Interviewer: The starting design is an antibody Fv against an addiction module antidote protein from Helicobacter.

The target reads: MVTFSDLDISRYLNTEEKRLAYLNAMLEDGDEAQIKRALRDIAKAEGKTLKSPQKSLLQALKELGFVLEAKACKNA

The Fv reads: VH: QVQLKESGPGLVAPSQSLSITCTVSGFSLTSYRVHWVRQPPGKGLEWLGVISTGGSAYYNSALMSRLSINRDNSKSQVFLKLNSLQTDDTAIYYCARDIFSGTFIIYYWGQGTLVTVSA VL: DIQMTQSPASLSASVGETVTITCRASENIAFLLAWYQHKQGKSPQLLVYNIDNLAEGVPSRFSGSGSGTQFSLKINSLQPEDFGSYYCQHNPFNVYTFGGGTKLEIK

Computed backbone of the complex, before any changes:
Amino acid sequence: MVTFSDLDISRYLNTEEKRLAYLNAMLEDGDEAQIKRALRDIAKAEGKTLKSPQKSLLQALKELGFVLEAKACKNA
Amino acid sequence: QVQLKESGPGLVAPSQSLSITCTVSGFSLTSYRVHWVRQPPGKGLEWLGVISTGGSAYYNSALMSRLSINRDNSKSQVFLKLNSLQTDDTAIYYCARDIFSGTFIIYYWGQGTLVTVSA
Amino acid sequence: DIQMTQSPASLSASVGETVTITCRASENIAFLLAWYQHKQGKSPQLLVYNIDNLAEGVPSRFSGSGSGTQFSLKINSLQPEDFGSYYCQHNPFNVYTFGGGTKLEIK
């Protein structure tokens, strides 16, 4: 079985729109490990290295130039 | 055992709205995304949209002005609504699910339901 | 949206032959490419994901290849049950696109 950790999505993430779509998809549909992987993939696509991704999700988002906005879930 | 089943009206007049229900079992709509795909007679598969585990929906850009996808998690149902029907909206409509949570590969499919748009 | 151009649109071949179906993306889509089989009267079925990974239960005579913008599905030693239609699909995170399809008819 080939794991998704062996595939490099950063080449696809060549626009801000794609990076944001990827991040939002993982924030909504992914688990914590998938979200952390997505942040590393986005950082790689921008030519950056996250300093402390495991310590704070919020710090990682700020390093990558994102802000969080809370919305109520629909039909929870 | 993952199952999806579409239920639709069969025959609908032009200019009306189409409503199709996908009833799922074997998984929670809060854990897996559900897609809609259709195939008009003699044509290829057309991806219509997806509803995420948090309830956000994404649509085929050609149809997004007429299309909505909603759900009722407690009933394990996903709803497709397509407004302002035309005869070329005649198709077999499928709902489908991603293979694993947090992945983006469609694997499980319903049996499909034929919807005919005719006067 | 990304466009997926699939060729040929239809193909006739004999049992035992090898066929290849191609799919071209309008831009680089990395590994975000799957192949589906769709037989009349049945639901579509996943054959290949991430370019070259066979889905569970798919015979080893099927194989995927390609990179970037150009992709192929190859069927070795064609069997009678392989007739039907084949679709590539770009499957990113939100908006998906199928190719136009290839109808495979067995002579």

How does it sit?

Designer: CDR-H2 of the heavy chain (HC) hydrogen-bonds to target E28 and D29. The light chain (LC) packs around target I9 and Y12, with LC F93 reaching L13, A21 and Y22. All structures and binding outcomes here are predicted, not measured. Numbering runs sequentially along each chain, and residues without HC or LC are the target's.

Interviewer: Suppose someone swaps in LC I29L and LC F31W, in CDR-L1. Is that an upgrade?

Designer: No, a predicted downgrade. LC L29 only grazes Y12, as isoleucine does. The tryptophan keeps L7 and I9 but loses D8, and LC P92 leaves Y12. The larger ring may fit poorly.

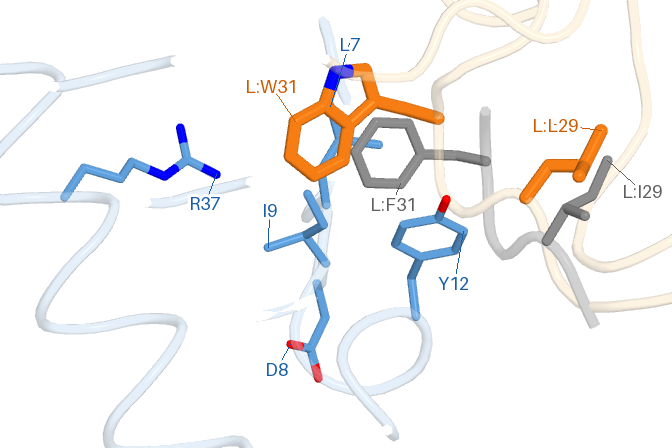
LC F31W and LC I29L near target L7, I9 and Y12, with old side chains gray, new ones orange and target residues blue. Dashes in these pictures mark polar contacts in a single prediction; only those that persist from model to model count as bonds in the text.

Interviewer: Assume HC S52K in CDR-H2 and LC L32F in CDR-L1. Is binding predicted to drop?

Designer: Yes, sharply, and no reliable pose emerges. The serine hydrogen-bonds to E28 and the leucine packs against I9 and Y12. Either larger replacement could crowd its site.

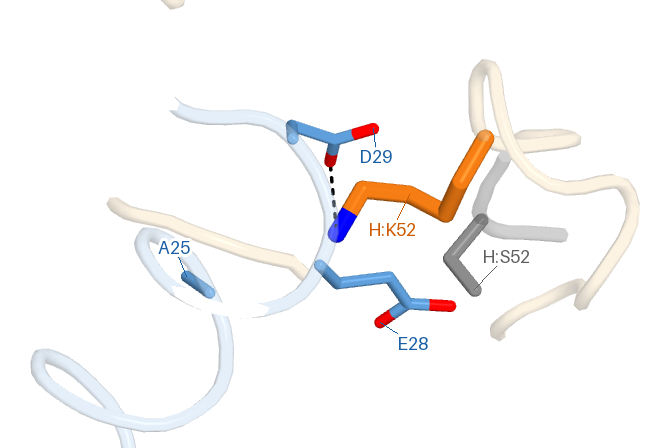
HC S52K beside target E28 and D29.

Interviewer: Tell me whether HC S101G in CDR-H3, with LC F31M, affects binding.

Designer: It doesn't appear to in the prediction. Serine and glycine both barely reach the target. Methionine keeps L7 and trades D8 and I9 for R11, so an aromatic ring seems dispensable there.

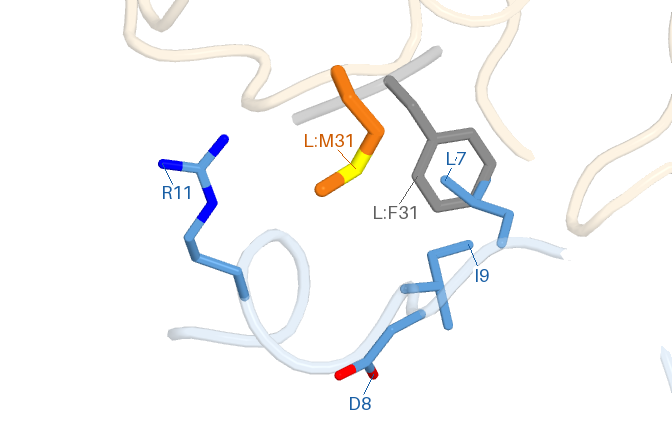
LC F31M near target L7, I9 and R11.

Interviewer: Tag LC L32V with LC N50D, in CDR-L2: better, worse or tie.

Designer: Much worse, as modelled. The shorter valine keeps Y12 but loses I9, and the pose shifts. Aspartate presses on L7, which asparagine only brushes, and a charge probably suits that greasy neighbor poorly.

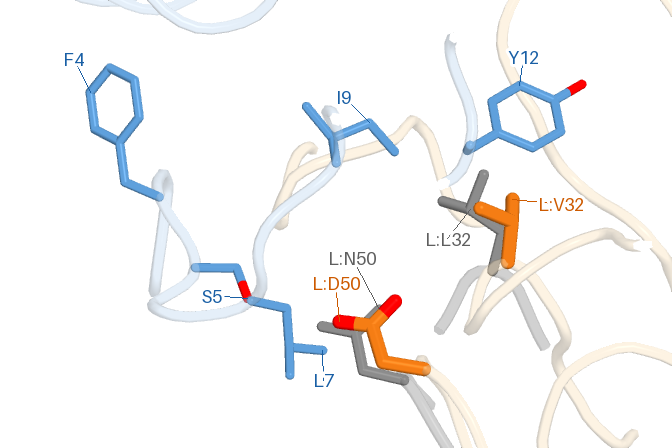
LC L32V and LC N50D near target L7, I9 and Y12.

Interviewer: Rate HC G55L with LC L32A.

Designer: Very harmful, the model suggests, and it finds no trustworthy pose. The glycine's backbone bonds to E28 in CDR-H2, where leucine may strain the loop. Alanine removes most of the side chain covering I9 and Y12.

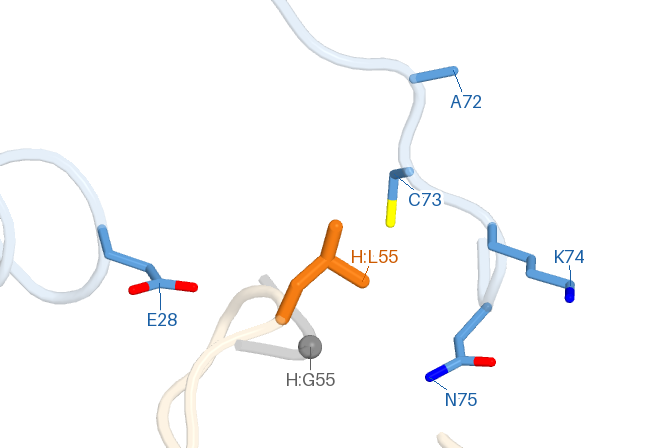
HC G55L near target E28 and C73.

Interviewer: Evaluate the effect of LC A30Y and LC F31P on affinity.

Designer: Predicted affinity increases, making this the incumbent. Where alanine skims Y12, tyrosine packs against R11, an arginine offering a good surface for a ring. Proline keeps L7, swaps D8 and I9 for Y12, and may stiffen CDR-L1. As the pose shifts, HC I99 meets F4, HC R33 salt-bridges D29 and HC Y58 bonds to E28, though those last gains also occur without improvement.

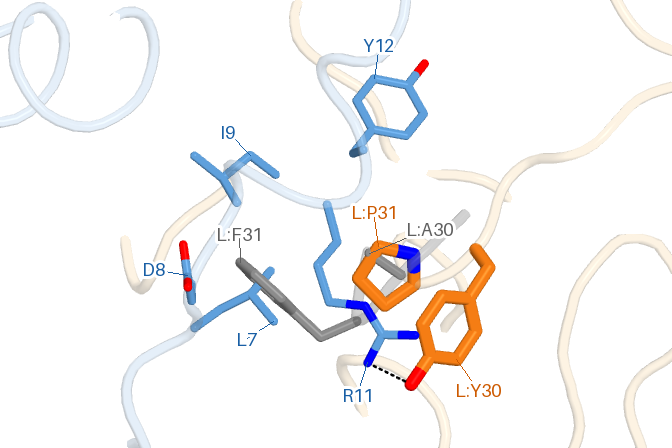
LC A30Y and LC F31P near target L7, R11 and Y12.

Interviewer: Would HC G102F in CDR-H3 and LC F93L in CDR-L3 be an upgrade?

Designer: No, a steep predicted downgrade, without a dependable pose. The glycine lies close to L7, I9 and Y22, perhaps leaving no room for a ring. Leucine may also underfill the broad hydrophobic patch LC F93 covers.

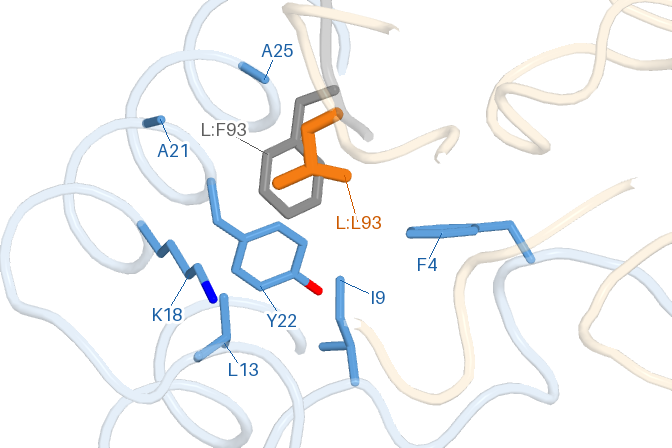
LC F93L among target I9, L13, A21 and Y22.

Interviewer: Assume HC G54S in CDR-H2 and LC Y30L. Does predicted binding drop?

Designer: No, it stays about level, so the incumbent stands. Glycine hardly contacts D29, whereas serine bonds to E28 and, backbone to backbone, K74. Leucine gives up the R11 packing, so gain and loss may cancel.

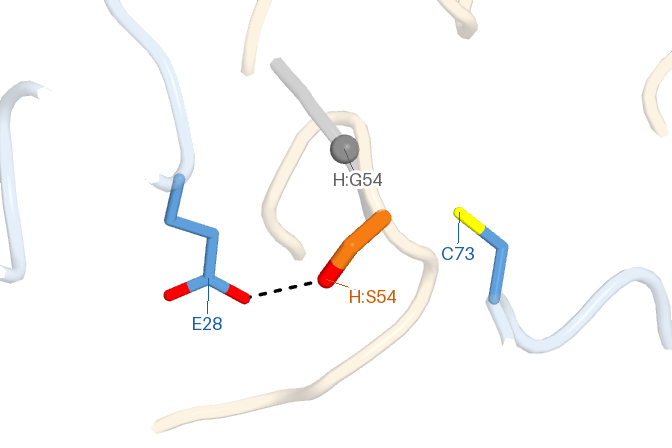
HC G54S beside target E28 and C73.

Interviewer: Do HC G54L and HC S101N affect binding?

Designer: They seem to: predicted binding improves, and both carry forward. Leucine adds packing against E28 and C73 that glycine cannot supply. Asparagine loses serine's F4 packing but keeps the bond to the S5 backbone and adds a backbone pairing with L7, which HC T103 now touches. Either edit could be responsible.

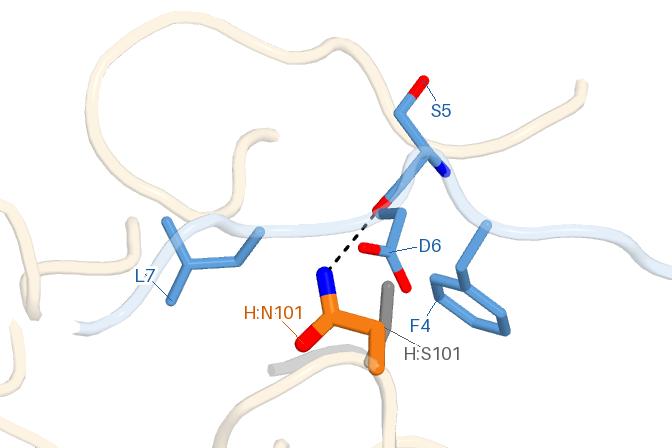
HC S101N along target F4, S5 and L7.

Interviewer: Tag HC F100Y with HC Y108W, both in CDR-H3.

Designer: Better, by prediction, and the new incumbent. Tyrosine keeps the ring against M26 and Q34, adds R37, and brings a hydroxyl that bonds to Y22. Tryptophan just brushes F4, where its predecessor has no steady contact. HC I105 also gains F4, and HC R71 gains A76.

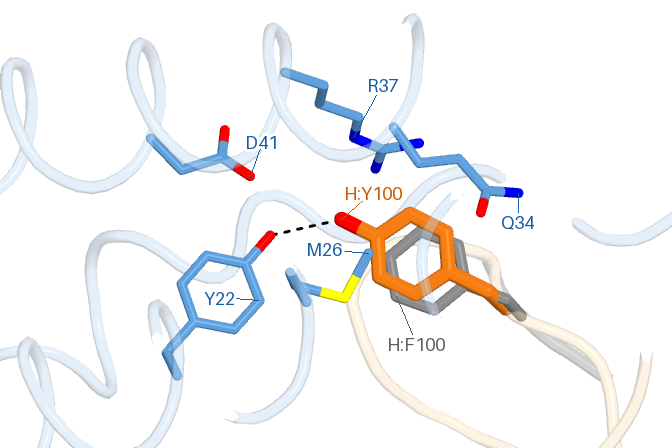
HC F100Y among target Y22, M26, Q34 and R37.

Interviewer: Rate HC Y100F with HC N101V.

Designer: Harmful, most likely, on the prediction. Phenylalanine drops the Y22 bond and R37 packing. Valine rests on F4 without asparagine's bonds to S5, L7 and R37. Polar groups seem useful here.

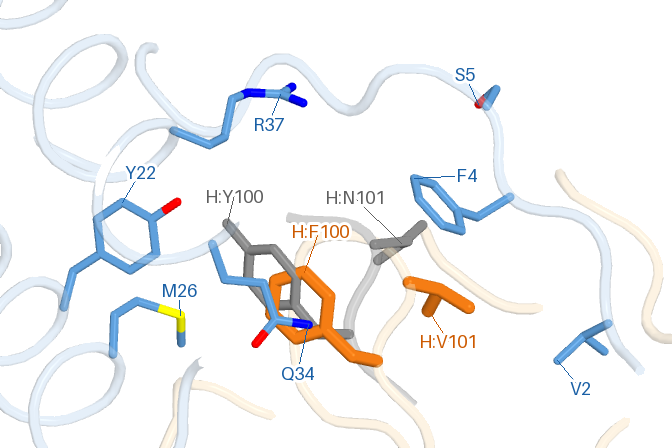
HC Y100F and HC N101V near target F4, S5, Y22 and R37.

Interviewer: Evaluate HC N101D with LC N53F, in CDR-L2.

Designer: Computed affinity decreases. Aspartate holds S5 but loses the backbone bonds to L7 and R37, and HC Y100 releases Y22. Nearby D6 might repel the new charge. Phenylalanine turns a faint S5 contact into packing, apparently without compensating.

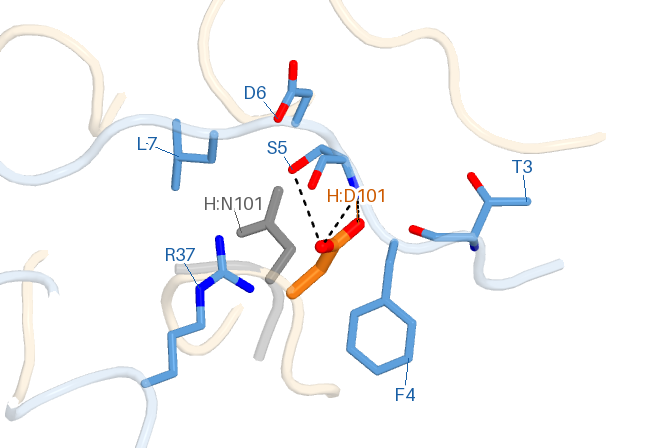
HC N101D near target S5, D6, L7 and R37.

Interviewer: Suppose HC R33F in CDR-H1 and HC I99Y in CDR-H3 go in. An upgrade?

Designer: No, a large predicted downgrade. Phenylalanine still touches D29 but cannot form arginine's salt bridge, and HC S52 and HC T53 lose their bonds to E28. Tyrosine packs on F4 as isoleucine does, so I suspect the lost charge.

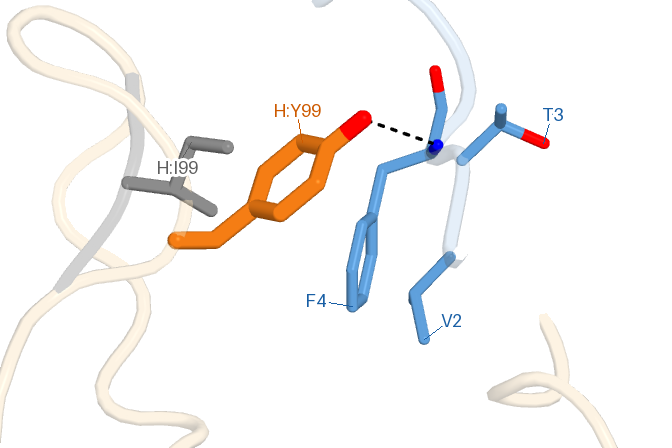
HC I99Y near target V2, T3 and F4, with the old binder laid onto the new pose.

Interviewer: Assume HC Y58E in CDR-H2 and LC Y49R in the framework. Is a drop predicted?

Designer: Yes, a drop. Glutamate abandons the tyrosine's bond and packing with E28, plausibly through like-charge repulsion. Arginine keeps F4 but loses both the packing and the hydrogen bond at S5.

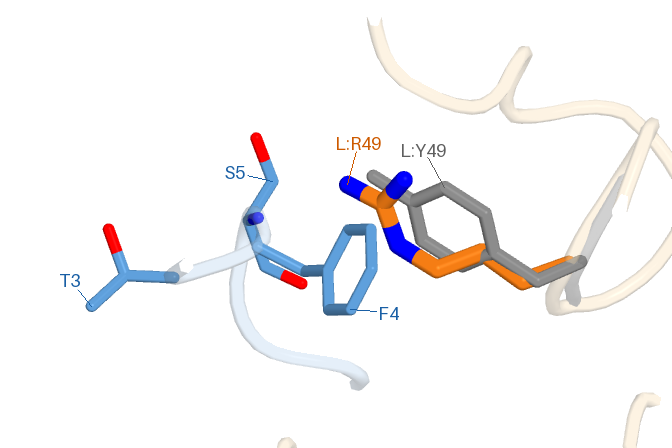
LC Y49R beside target F4 and S5.

Interviewer: Tell me whether LC N50L and LC N94V, in CDR-L3, affect binding.

Designer: They seem to: modelled binding weakens greatly. Leucine still packs on L7 and valine still skims A25, so their contacts don't explain it. The pose shifts, parting HC I99 from F4 and HC Y100 from R37.

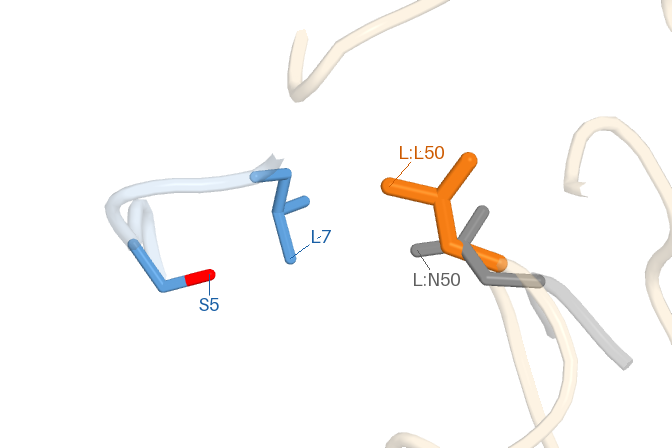
LC N50L near target S5 and L7.

Interviewer: Tag HC N101D with LC Y49F.

Designer: Far worse, as predicted by the model. Aspartate again loses L7 and R37, and the HC Y100 bond to Y22 goes. Phenylalanine, lacking the hydroxyl, forfeits the S5 backbone bond and moves from F4 and S5 to T3.

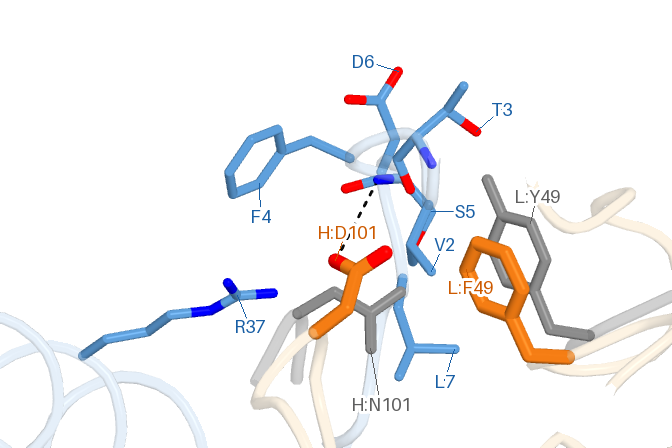
HC N101D and LC Y49F near target T3, F4, S5 and L7.

Interviewer: Rate HC Y58S with LC Y49W.

Designer: Strongly harmful, the prediction says. Serine seems too short to reach E28. Tryptophan keeps F4 but loses S5, and HC N101 loses its bonds to L7 and R37. Aromatic bulk apparently doesn't replace a well-placed hydroxyl.

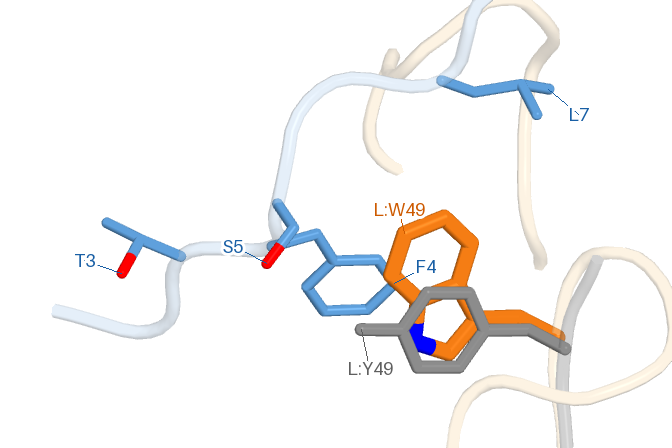
LC Y49W near target F4, S5 and L7.

Interviewer: Which design comes out best overall?

Designer: The incumbent carrying LC A30Y, LC F31P, HC G54L, HC S101N, HC F100Y and HC Y108W. It is predicted to bind far better than the start, with a confidently modelled interface.

Its sequence is: VH: QVQLKESGPGLVAPSQSLSITCTVSGFSLTSYRVHWVRQPPGKGLEWLGVISTLGSAYYNSALMSRLSINRDNSKSQVFLKLNSLQTDDTAIYYCARDIYNGTFIIYWWGQGTLVTVSA VL: DIQMTQSPASLSASVGETVTITCRASENIYPLLAWYQHKQGKSPQLLVYNIDNLAEGVPSRFSGSGSGTQFSLKINSLQPEDFGSYYCQHNPFNVYTFGGGTKLEIK

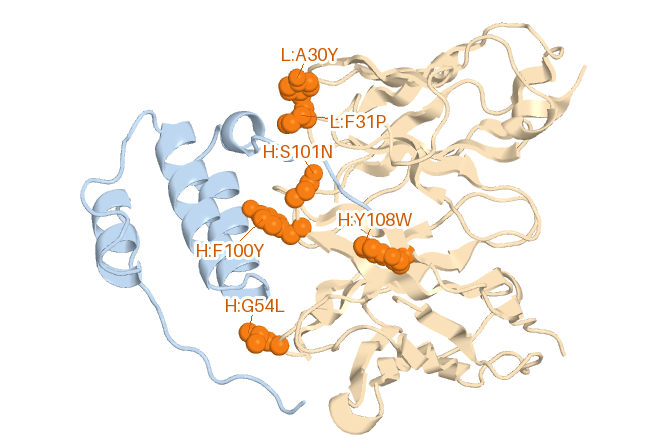
The whole final complex, with the target pale blue, the binder pale orange and side chains that differ from the start as orange spheres.

Interviewer: What does this target want from a binder?

Designer: Edits come in pairs, so individual roles are inferred. At acidic E28 and D29, the predictions favor positively charged HC R33 and the hydroxyls of HC S52, HC T53, HC S56 and HC Y58, with HC L54 packing alongside. Around I9 and Y12 they favor hydrophobic LC L32 and aromatic LC F93, with LC P31 adjacent and LC Y30 against R11.

The target's N-terminal loop suits hydrophobic cover on F4, from HC I99 and HC I105, plus neutral hydrogen-bonding partners, HC N101 and LC Y49. HC Y100 supplies a ring for M26 and a hydroxyl for Y22.

The predictions argue against acids at HC 58, HC 101 and LC 50, bulk at HC 52, HC 55 and HC 102, and replacing LC L32, LC Y49 or LC N50, even with similar side chains.